# A minibinder against the helical face of a sigma-70 region 2 domain

The starting design was an 85-residue minibinder that lay across helices of its target, an RNA polymerase sigma-70 region 2 domain-containing protein from Bacteroidota. All structures and outcomes described here were computed predictions, and none was checked by experiment.

Target sequence: MSYNSRYHHTAVQLQEEHLIIEAAKADPNNFAPLYDKYYKQIFGYLYQRMEDKDTAFDLTSQVFLKALTNLSKYEFKGVPFASWLYRIAHSELMQLFREQKINVVSMRILAT

Starting design: MDILDITEEDIEKMSLEELEKLAQRLYEKVEGDDDGDKTGPGGISIKELLNIYWAFAKEAKGSPNYLRFFKSILKAILKMLKKKQ

The predicted pose of the binder on its target:
Amino acid sequence: MSYNSRYHHTAVQLQEEHLIIEAAKADPNNFAPLYDKYYKQIFGYLYQRMEDKDTAFDLTSQVFLKALTNLSKYEFKGVPFASWLYRIAHSELMQLFREQKINVVSMRILAT
Amino acid sequence: MDILDITEEDIEKMSLEELEKLAQRLYEKVEGDDDGDKTGPGGISIKELLNIYWAFAKEAKGSPNYLRFFKSILKAILKMLKKKQ
Repeated sequence: MSYNSRYHHTAVQLQEEHLIIEAAKADPNNFAPLYDKYYKQIFGYLYQRMEDKDTAFDLTSQVFLKALTNLSKYEFKGVPFASWLYRIAHSELMQLFREQKINVVSMRILAT
Repeated sequence: MDILDITEEDIEKMSLEELEKLAQRLYEKVEGDDDGDKTGPGGISIKELLNIYWAFAKEAKGSPNYLRFFKSILKAILKMLKKKQ
């Protein structure tokens, strides 16, 4: 049983999350529940792909900072907020690899 | 130490108290500036990033996960300040 498969969102759960997101657009204090909810998932995604724990922690923080600063551009599409966070995390991961000149083969493996 | 000499590595080593002192120094440095300097992620200004820092600090209640987020915010501000030079 995978960790993530136990926590599928119902329609009610998606609507409740949407309300939290709208509150966070109005006031950054309301972003904290989203940060707490998704932190471990995003960290796990990044750490699996780089094996340096401190770098994975730093990149996780950059993902949430970017999500918060661009939250006004987020549109609820009936899927969990995590979907948008994973897109940001992938983009940050690819940018990090380019900046660190990490092996291109490894980057292609992670992208598939 | 001059604020422009602070590195990202220096920030990584800071305690929560040291980070708060740094945030105060950064605010004092930009207090007279307008919010038109939108060089941060998503077009955010330094003052807006500091406001986010304090909003999260108010809600953090000592959570260790927020410490790394605070460091991320202050590193972004420092990078923006160094670009102004």

Binder helix 4 supplied much of the interface. Its Phe69 rested on target Tyr35, Phe64 and Leu65, its Asn65 and Tyr66 met the surface around target Tyr35, and its Arg68 and Lys75 formed salt bridges with target aspartates. On binder helix 3, Ile52 lay against target Pro28 and Leu68, and Phe56 against target Phe31 and Ala32. Each step altered the template, meaning the best design so far.

## The acidic patch and the surface around target Leu65

In step 1, Arg68Tyr yielded a binder predicted to grip the target more firmly than the starting design. The arginine had formed salt bridges with target Asp54 and Asp58 and leaned on target Phe57. The tyrosine hydrogen-bonded to Asp54 and lay against Phe57 and Asp58, while binder Phe69 gained contact with target Ser61. A ring tipped with a hydroxyl probably suited this partly aromatic, partly acidic patch. The substitution was carried forward.

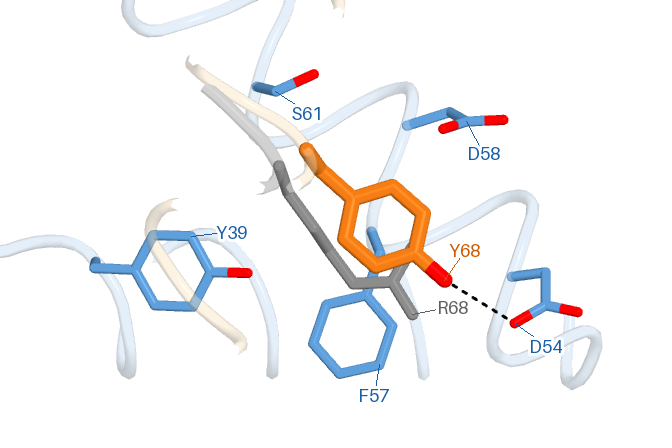
Arg68Tyr near target Asp54, Phe57 and Asp58, with the old side chain in gray, the new one in orange and target residues in blue. Dashes in these pictures mark polar contacts in a single prediction; the text goes by what most predictions agree on, which may be fewer bonds.

Judged against the template, Gly42Thr + Ala76Gly in step 2 conferred greatly diminished predicted binding. Binder Gly42, in a loop, had grazed target Thr69 and Asn70, and binder Ala76, on helix 4, had grazed target Leu65. The variant could not be placed reliably on the target. Threonine may have strained the loop, or glycine loosened the helix, but the two effects were not separated.

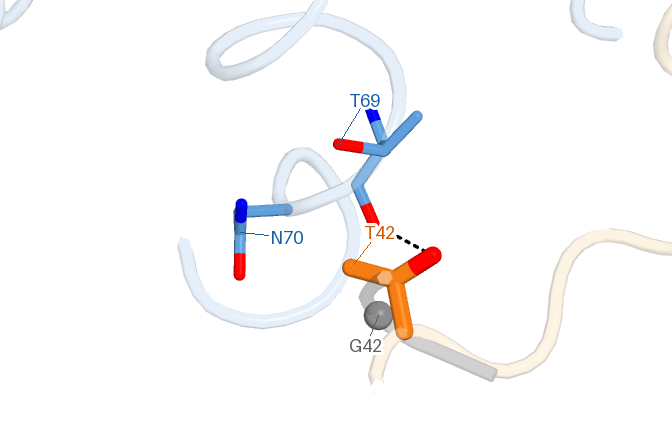
Gly42Thr with target Thr69 and Asn70.

As for Asn51His + Ile73Val in step 3, the binder ended up binding worse in the model. On helix 3, histidine lost the asparagine's faint contact with target Asn29. On helix 4, valine brushed target Leu65 just as isoleucine had. These marginal contacts did not explain the decline.

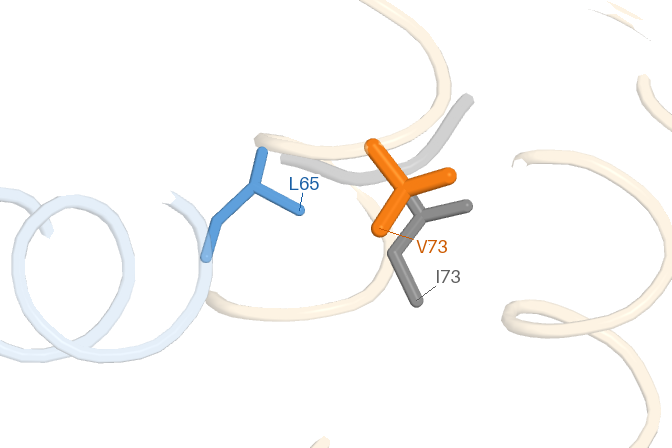
Ile73Val with target Leu65.

In step 4, Phe69Tyr yielded a binder expected to hold the target far less firmly than the template. The phenylalanine had nestled among target Tyr35, Ser61, Phe64 and Leu65, whereas tyrosine left no dependable binding arrangement. The added hydroxyl probably found neither room nor a hydrogen-bond partner in this largely nonpolar site.

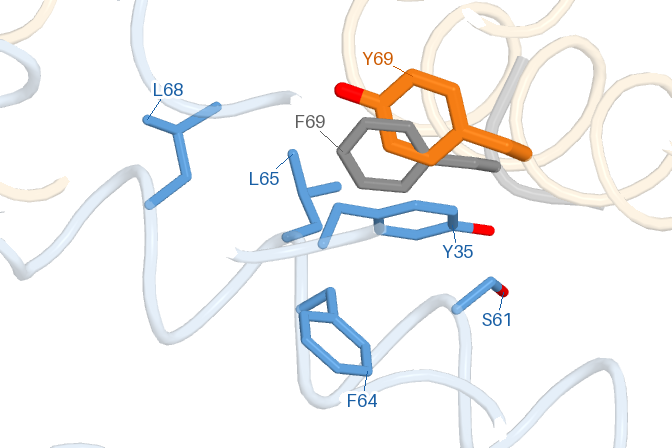
Phe69Tyr laid onto the earlier design's pose, with target Tyr35, Ser61, Phe64 and Leu65.

## Target Pro28, Leu68 and their neighbours

Judged against the template, Ile52Val in step 5 conferred improved predicted binding. Valine kept the contacts with target Pro28 and Leu68, and a backbone hydrogen bond to target Asn29 appeared. Trimming one carbon may have let helix 3 settle closer while still covering the hydrophobic surface. This design became the template.

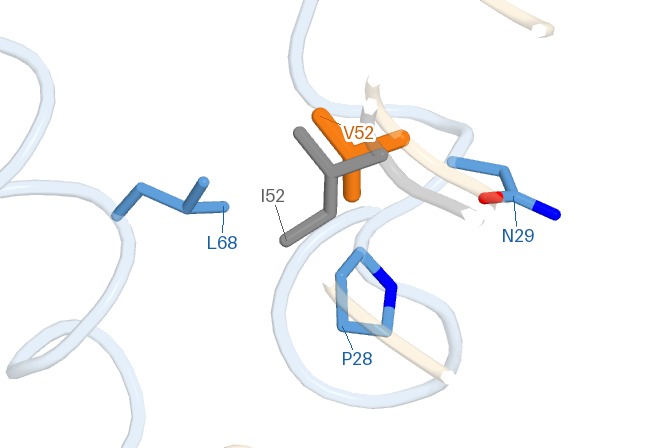
Ile52Val with target Pro28, Asn29 and Leu68.

As for Ile44Leu in step 6, the binder was predicted to bind worse. In the template, this isoleucine on strand 2 reached target Pro28, Leu68 and Thr69. Leucine retained only Thr69, which binder Pro41 now also contacted. Moving the branch away from the backbone apparently spoiled the fit.

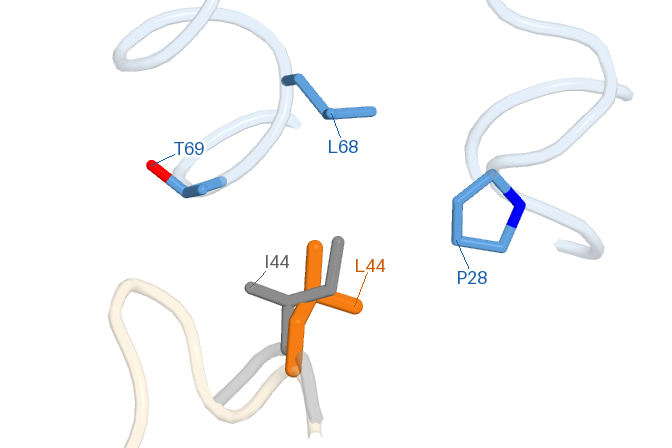
Ile44Leu with target Pro28, Leu68 and Thr69.

In step 7, Ala76Asp yielded a binder with a far weaker computed grip than the template. Alanine had only skimmed target Leu65, yet with aspartate no trustworthy complex emerged. A carboxylate is costly to bury beside leucine, and aspartate also favors helices less than alanine does. Either could have mattered.

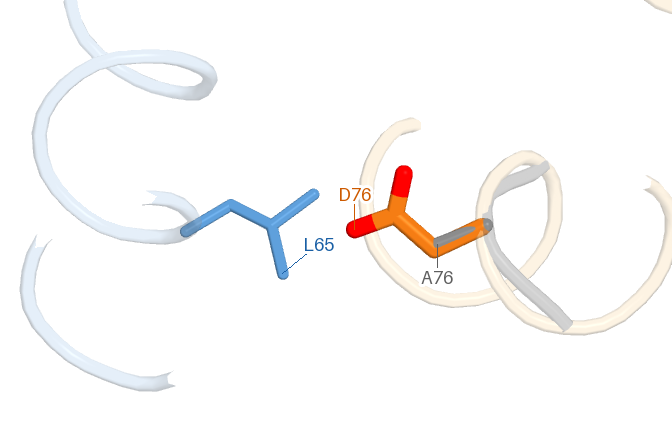
Ala76Asp laid onto the earlier design's pose, with target Leu65.

Judged against the template, Tyr66Lys + Ile73Trp in step 8 conferred sharply diminished binding in the model. Binder Tyr66 had lain against target Tyr35 and Asp36, hydrogen-bonding to the latter, while binder Ile73 just reached target Leu65. The variant's placement was uncertain. Loss of the tyrosine ring, crowding by tryptophan, or both could have been responsible.

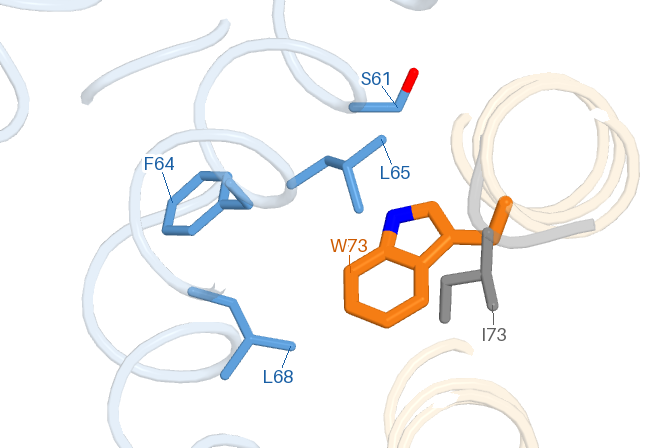
Ile73Trp with target Ser61, Phe64, Leu65 and Leu68.

As for Ile44Met in step 9, predicted binding ended up worse. Like leucine, methionine kept target Thr69 but lost target Pro28 and Leu68. New contacts from binder Pro41 to target Thr69 and binder Glu59 to target Ala32 did not compensate. Both replacements were hydrophobic, which suggested that isoleucine's beta-branched shape mattered.

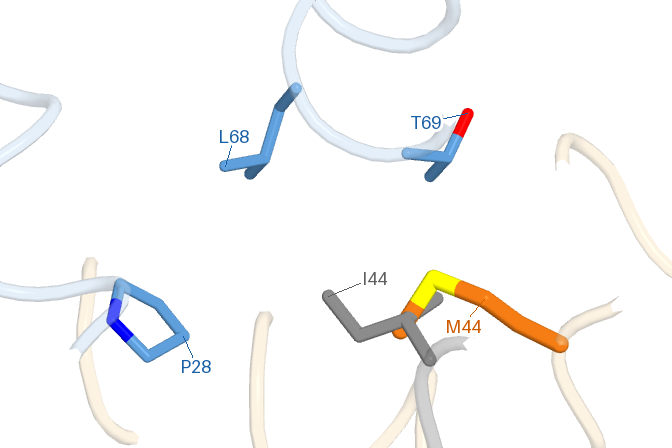
Ile44Met with target Pro28, Leu68 and Thr69.

## The rim of the interface

In step 10, Asn51Ser yielded a binder predicted to grip about as firmly as the template. Serine turned a glancing contact with target Asn29 into a hydrogen bond, and binder Tyr68 settled against target Asp54. A bond at the rim may merely have replaced one to water. The substitution was not kept.

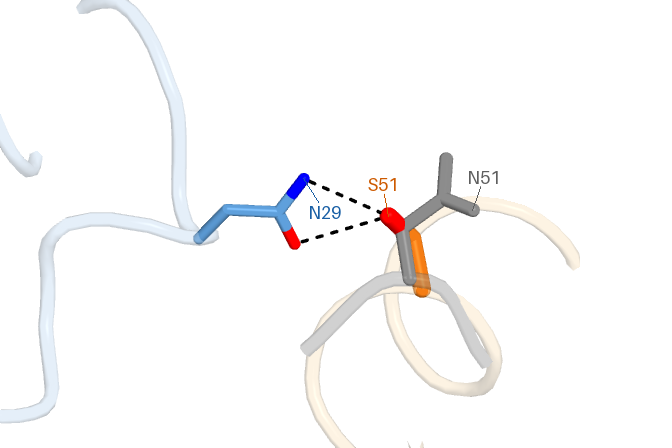
Asn51Ser with target Asn29.

Judged against the template, Asn65Leu in step 11 conferred diminished computed binding. Near the start of helix 4, leucine preserved both the backbone hydrogen bond to target Tyr35 and the contact with target Tyr39, so the contacts left the loss unexplained.

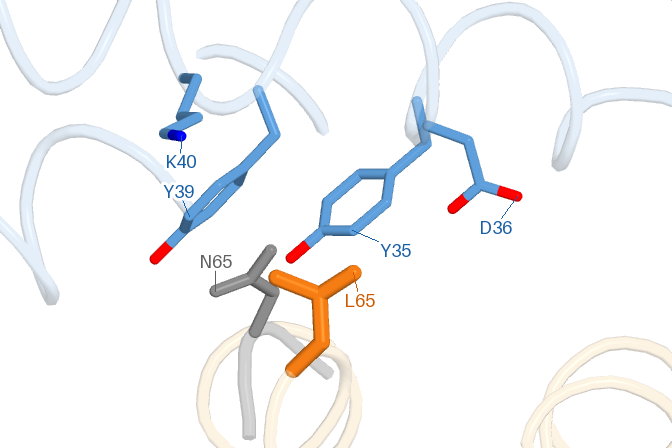
Asn65Leu with target Tyr35, Asp36, Tyr39 and Lys40.

As for Pro41Thr in step 12, the binder was expected to bind about as well as before. The proline on strand 1 had lightly touched target Thr69, and threonine made no lasting contact. The position seemed to contribute little, and the template stayed unchanged.

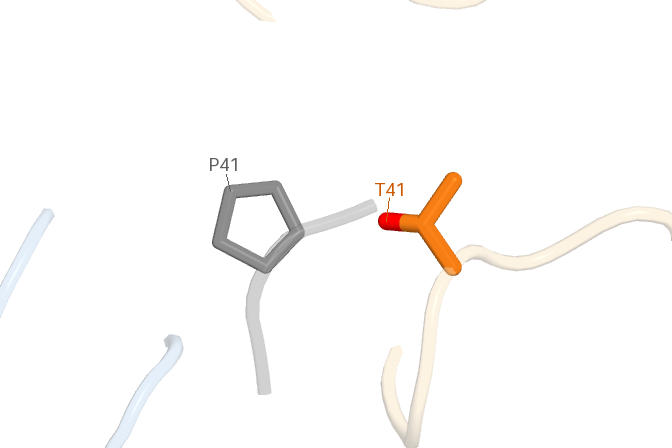
Pro41Thr, with the old binder laid onto the new pose and no target residue near enough to draw.

## The aromatic surface around target Phe31 and Tyr35

In step 13, Val52Phe + Phe69Ala yielded a binder modelled to grip far less firmly than the template. Valine had fitted against target Pro28 and Leu68, and the phenylalanine had filled the site between target Tyr35 and Phe64. No convincing bound arrangement remained. Crowding at binder position 52 and a cavity at position 69 were both plausible causes.

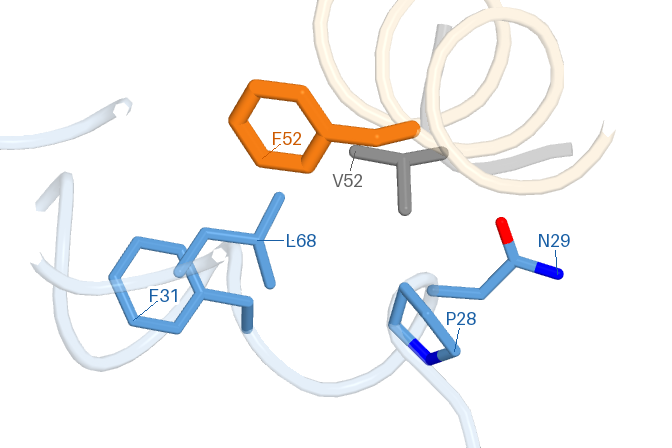
Val52Phe with target Pro28, Asn29, Phe31 and Leu68.

Judged against the template, Phe56Thr + Ser63Thr in step 14 conferred greatly improved predicted binding. Binder Phe56 had covered target Phe31, Ala32 and Tyr35, whereas threonine met only Tyr35. In the binder's loop, Ser63 had lacked a steady partner, and Thr63 grazed target Tyr39.

Contacts also shifted elsewhere. Binder Glu48, Asn51 and Pro64 came to rest on target Pro28, Asn29 and Phe57, respectively. Binder Val52 lost its backbone hydrogen bond to target Asn29, binder Phe69 its contact with target Leu65, and binder Lys75 its salt bridge to target Asp58. The binder may have reseated itself more comfortably, but neither substitution could be credited alone. Both were carried forward.

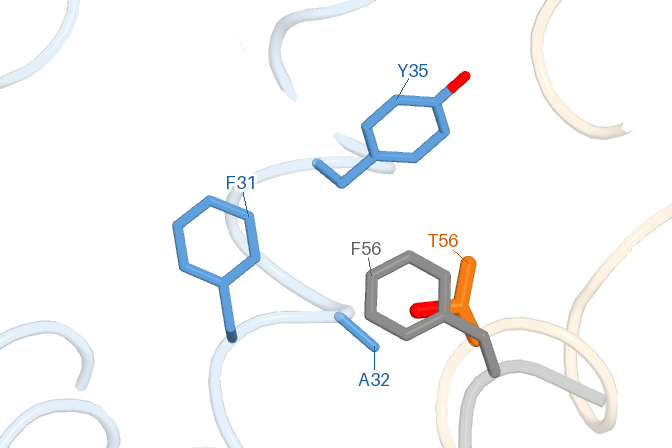
Phe56Thr with target Phe31, Ala32 and Tyr35.

## The flanks at target Tyr39, Asn29 and Asp58

As for Asn65Asp in step 15, the binder was predicted to bind worse than the new template. Aspartate stayed against target Tyr39 and hydrogen-bonded to it, but gave up the asparagine's backbone bond to target Tyr35 and contact with target Phe57. Binder Pro64 also left Phe57, and binder Tyr66 lost its own backbone bond to Tyr35. Together with the leucine result, this suggested a preference for a polar but uncharged side chain.

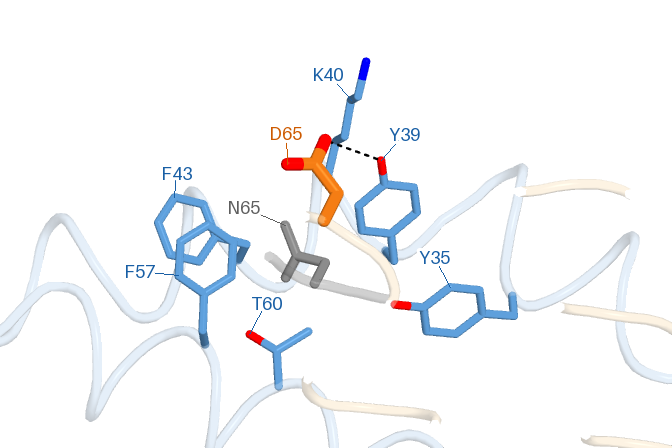
Asn65Asp with target Tyr35, Tyr39 and Phe57.

In step 16, Ala55Gln + Lys75Arg yielded a binder with a much weaker predicted grip than the template. On helix 3, alanine had brushed target Asn29 and Ala32, and glutamine pressed against Asn29. Arginine turned the lysine's faint contact with target Asp58 into a salt bridge, and binder Val52 regained its backbone bond to target Asn29. However, binder Pro64 and Asn65 lost target Phe57, and binder Tyr66 lost its backbone bond to target Tyr35. The larger side chains may together have tipped the start of helix 4 away from the target.

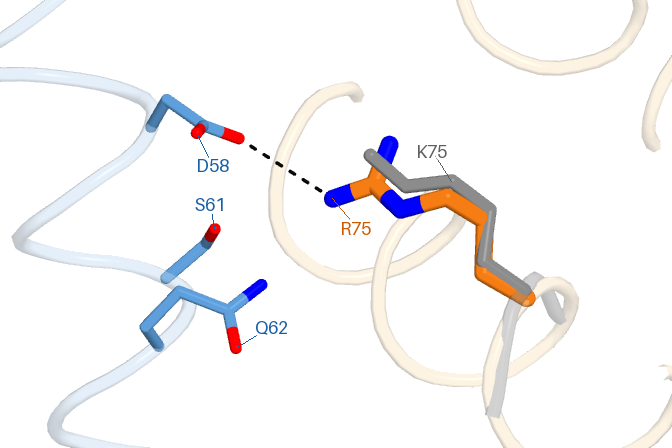
Lys75Arg with target Asp58, Ser61 and Gln62.

## The whole interface

The best design came from step 14 and carried Ile52Val + Phe56Thr + Ser63Thr + Arg68Tyr. It was predicted to bind far better than the starting design, with a confidently modelled interface.

Final design: MDILDITEEDIEKMSLEELEKLAQRLYEKVEGDDDGDKTGPGGISIKELLNVYWATAKEAKGTPNYLYFFKSILKAILKMLKKKQ

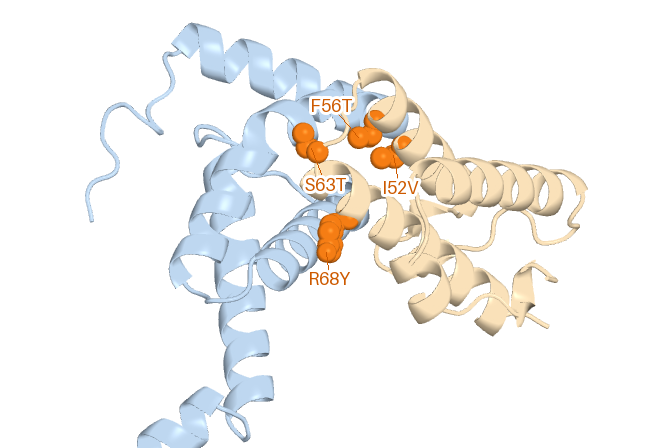
The final complex, with the target in pale blue, the binder in pale orange and side chains that differ from the start as orange spheres.

The predictions favored an interface carried by binder helix 4. Phe69 sat among target Phe31, Tyr35, Ser61 and Phe64, Tyr68 offered a ring and a hydroxyl to target Phe57 and Asp54, and neutral Asn65 joined Tyr66 against target Tyr35 and Tyr39. Around target Leu68, they favored beta-branched hydrophobic residues, namely binder Ile44 and Val52. Threonines at binder positions 56 and 63 were favored as a pair, while positions 41 and 51 each tolerated a small polar replacement.

The predictions argued against a hydroxyl on binder Phe69, aspartate at position 76, leucine or aspartate at 65, and leucine or methionine at 44. Extra bulk at binder positions 52, 55 and 73 also looked risky, although it was tried only in paired substitutions. Overall, a close fit to this target's aromatic and aliphatic surface appeared to matter more than additional salt bridges or hydrogen bonds at the rim.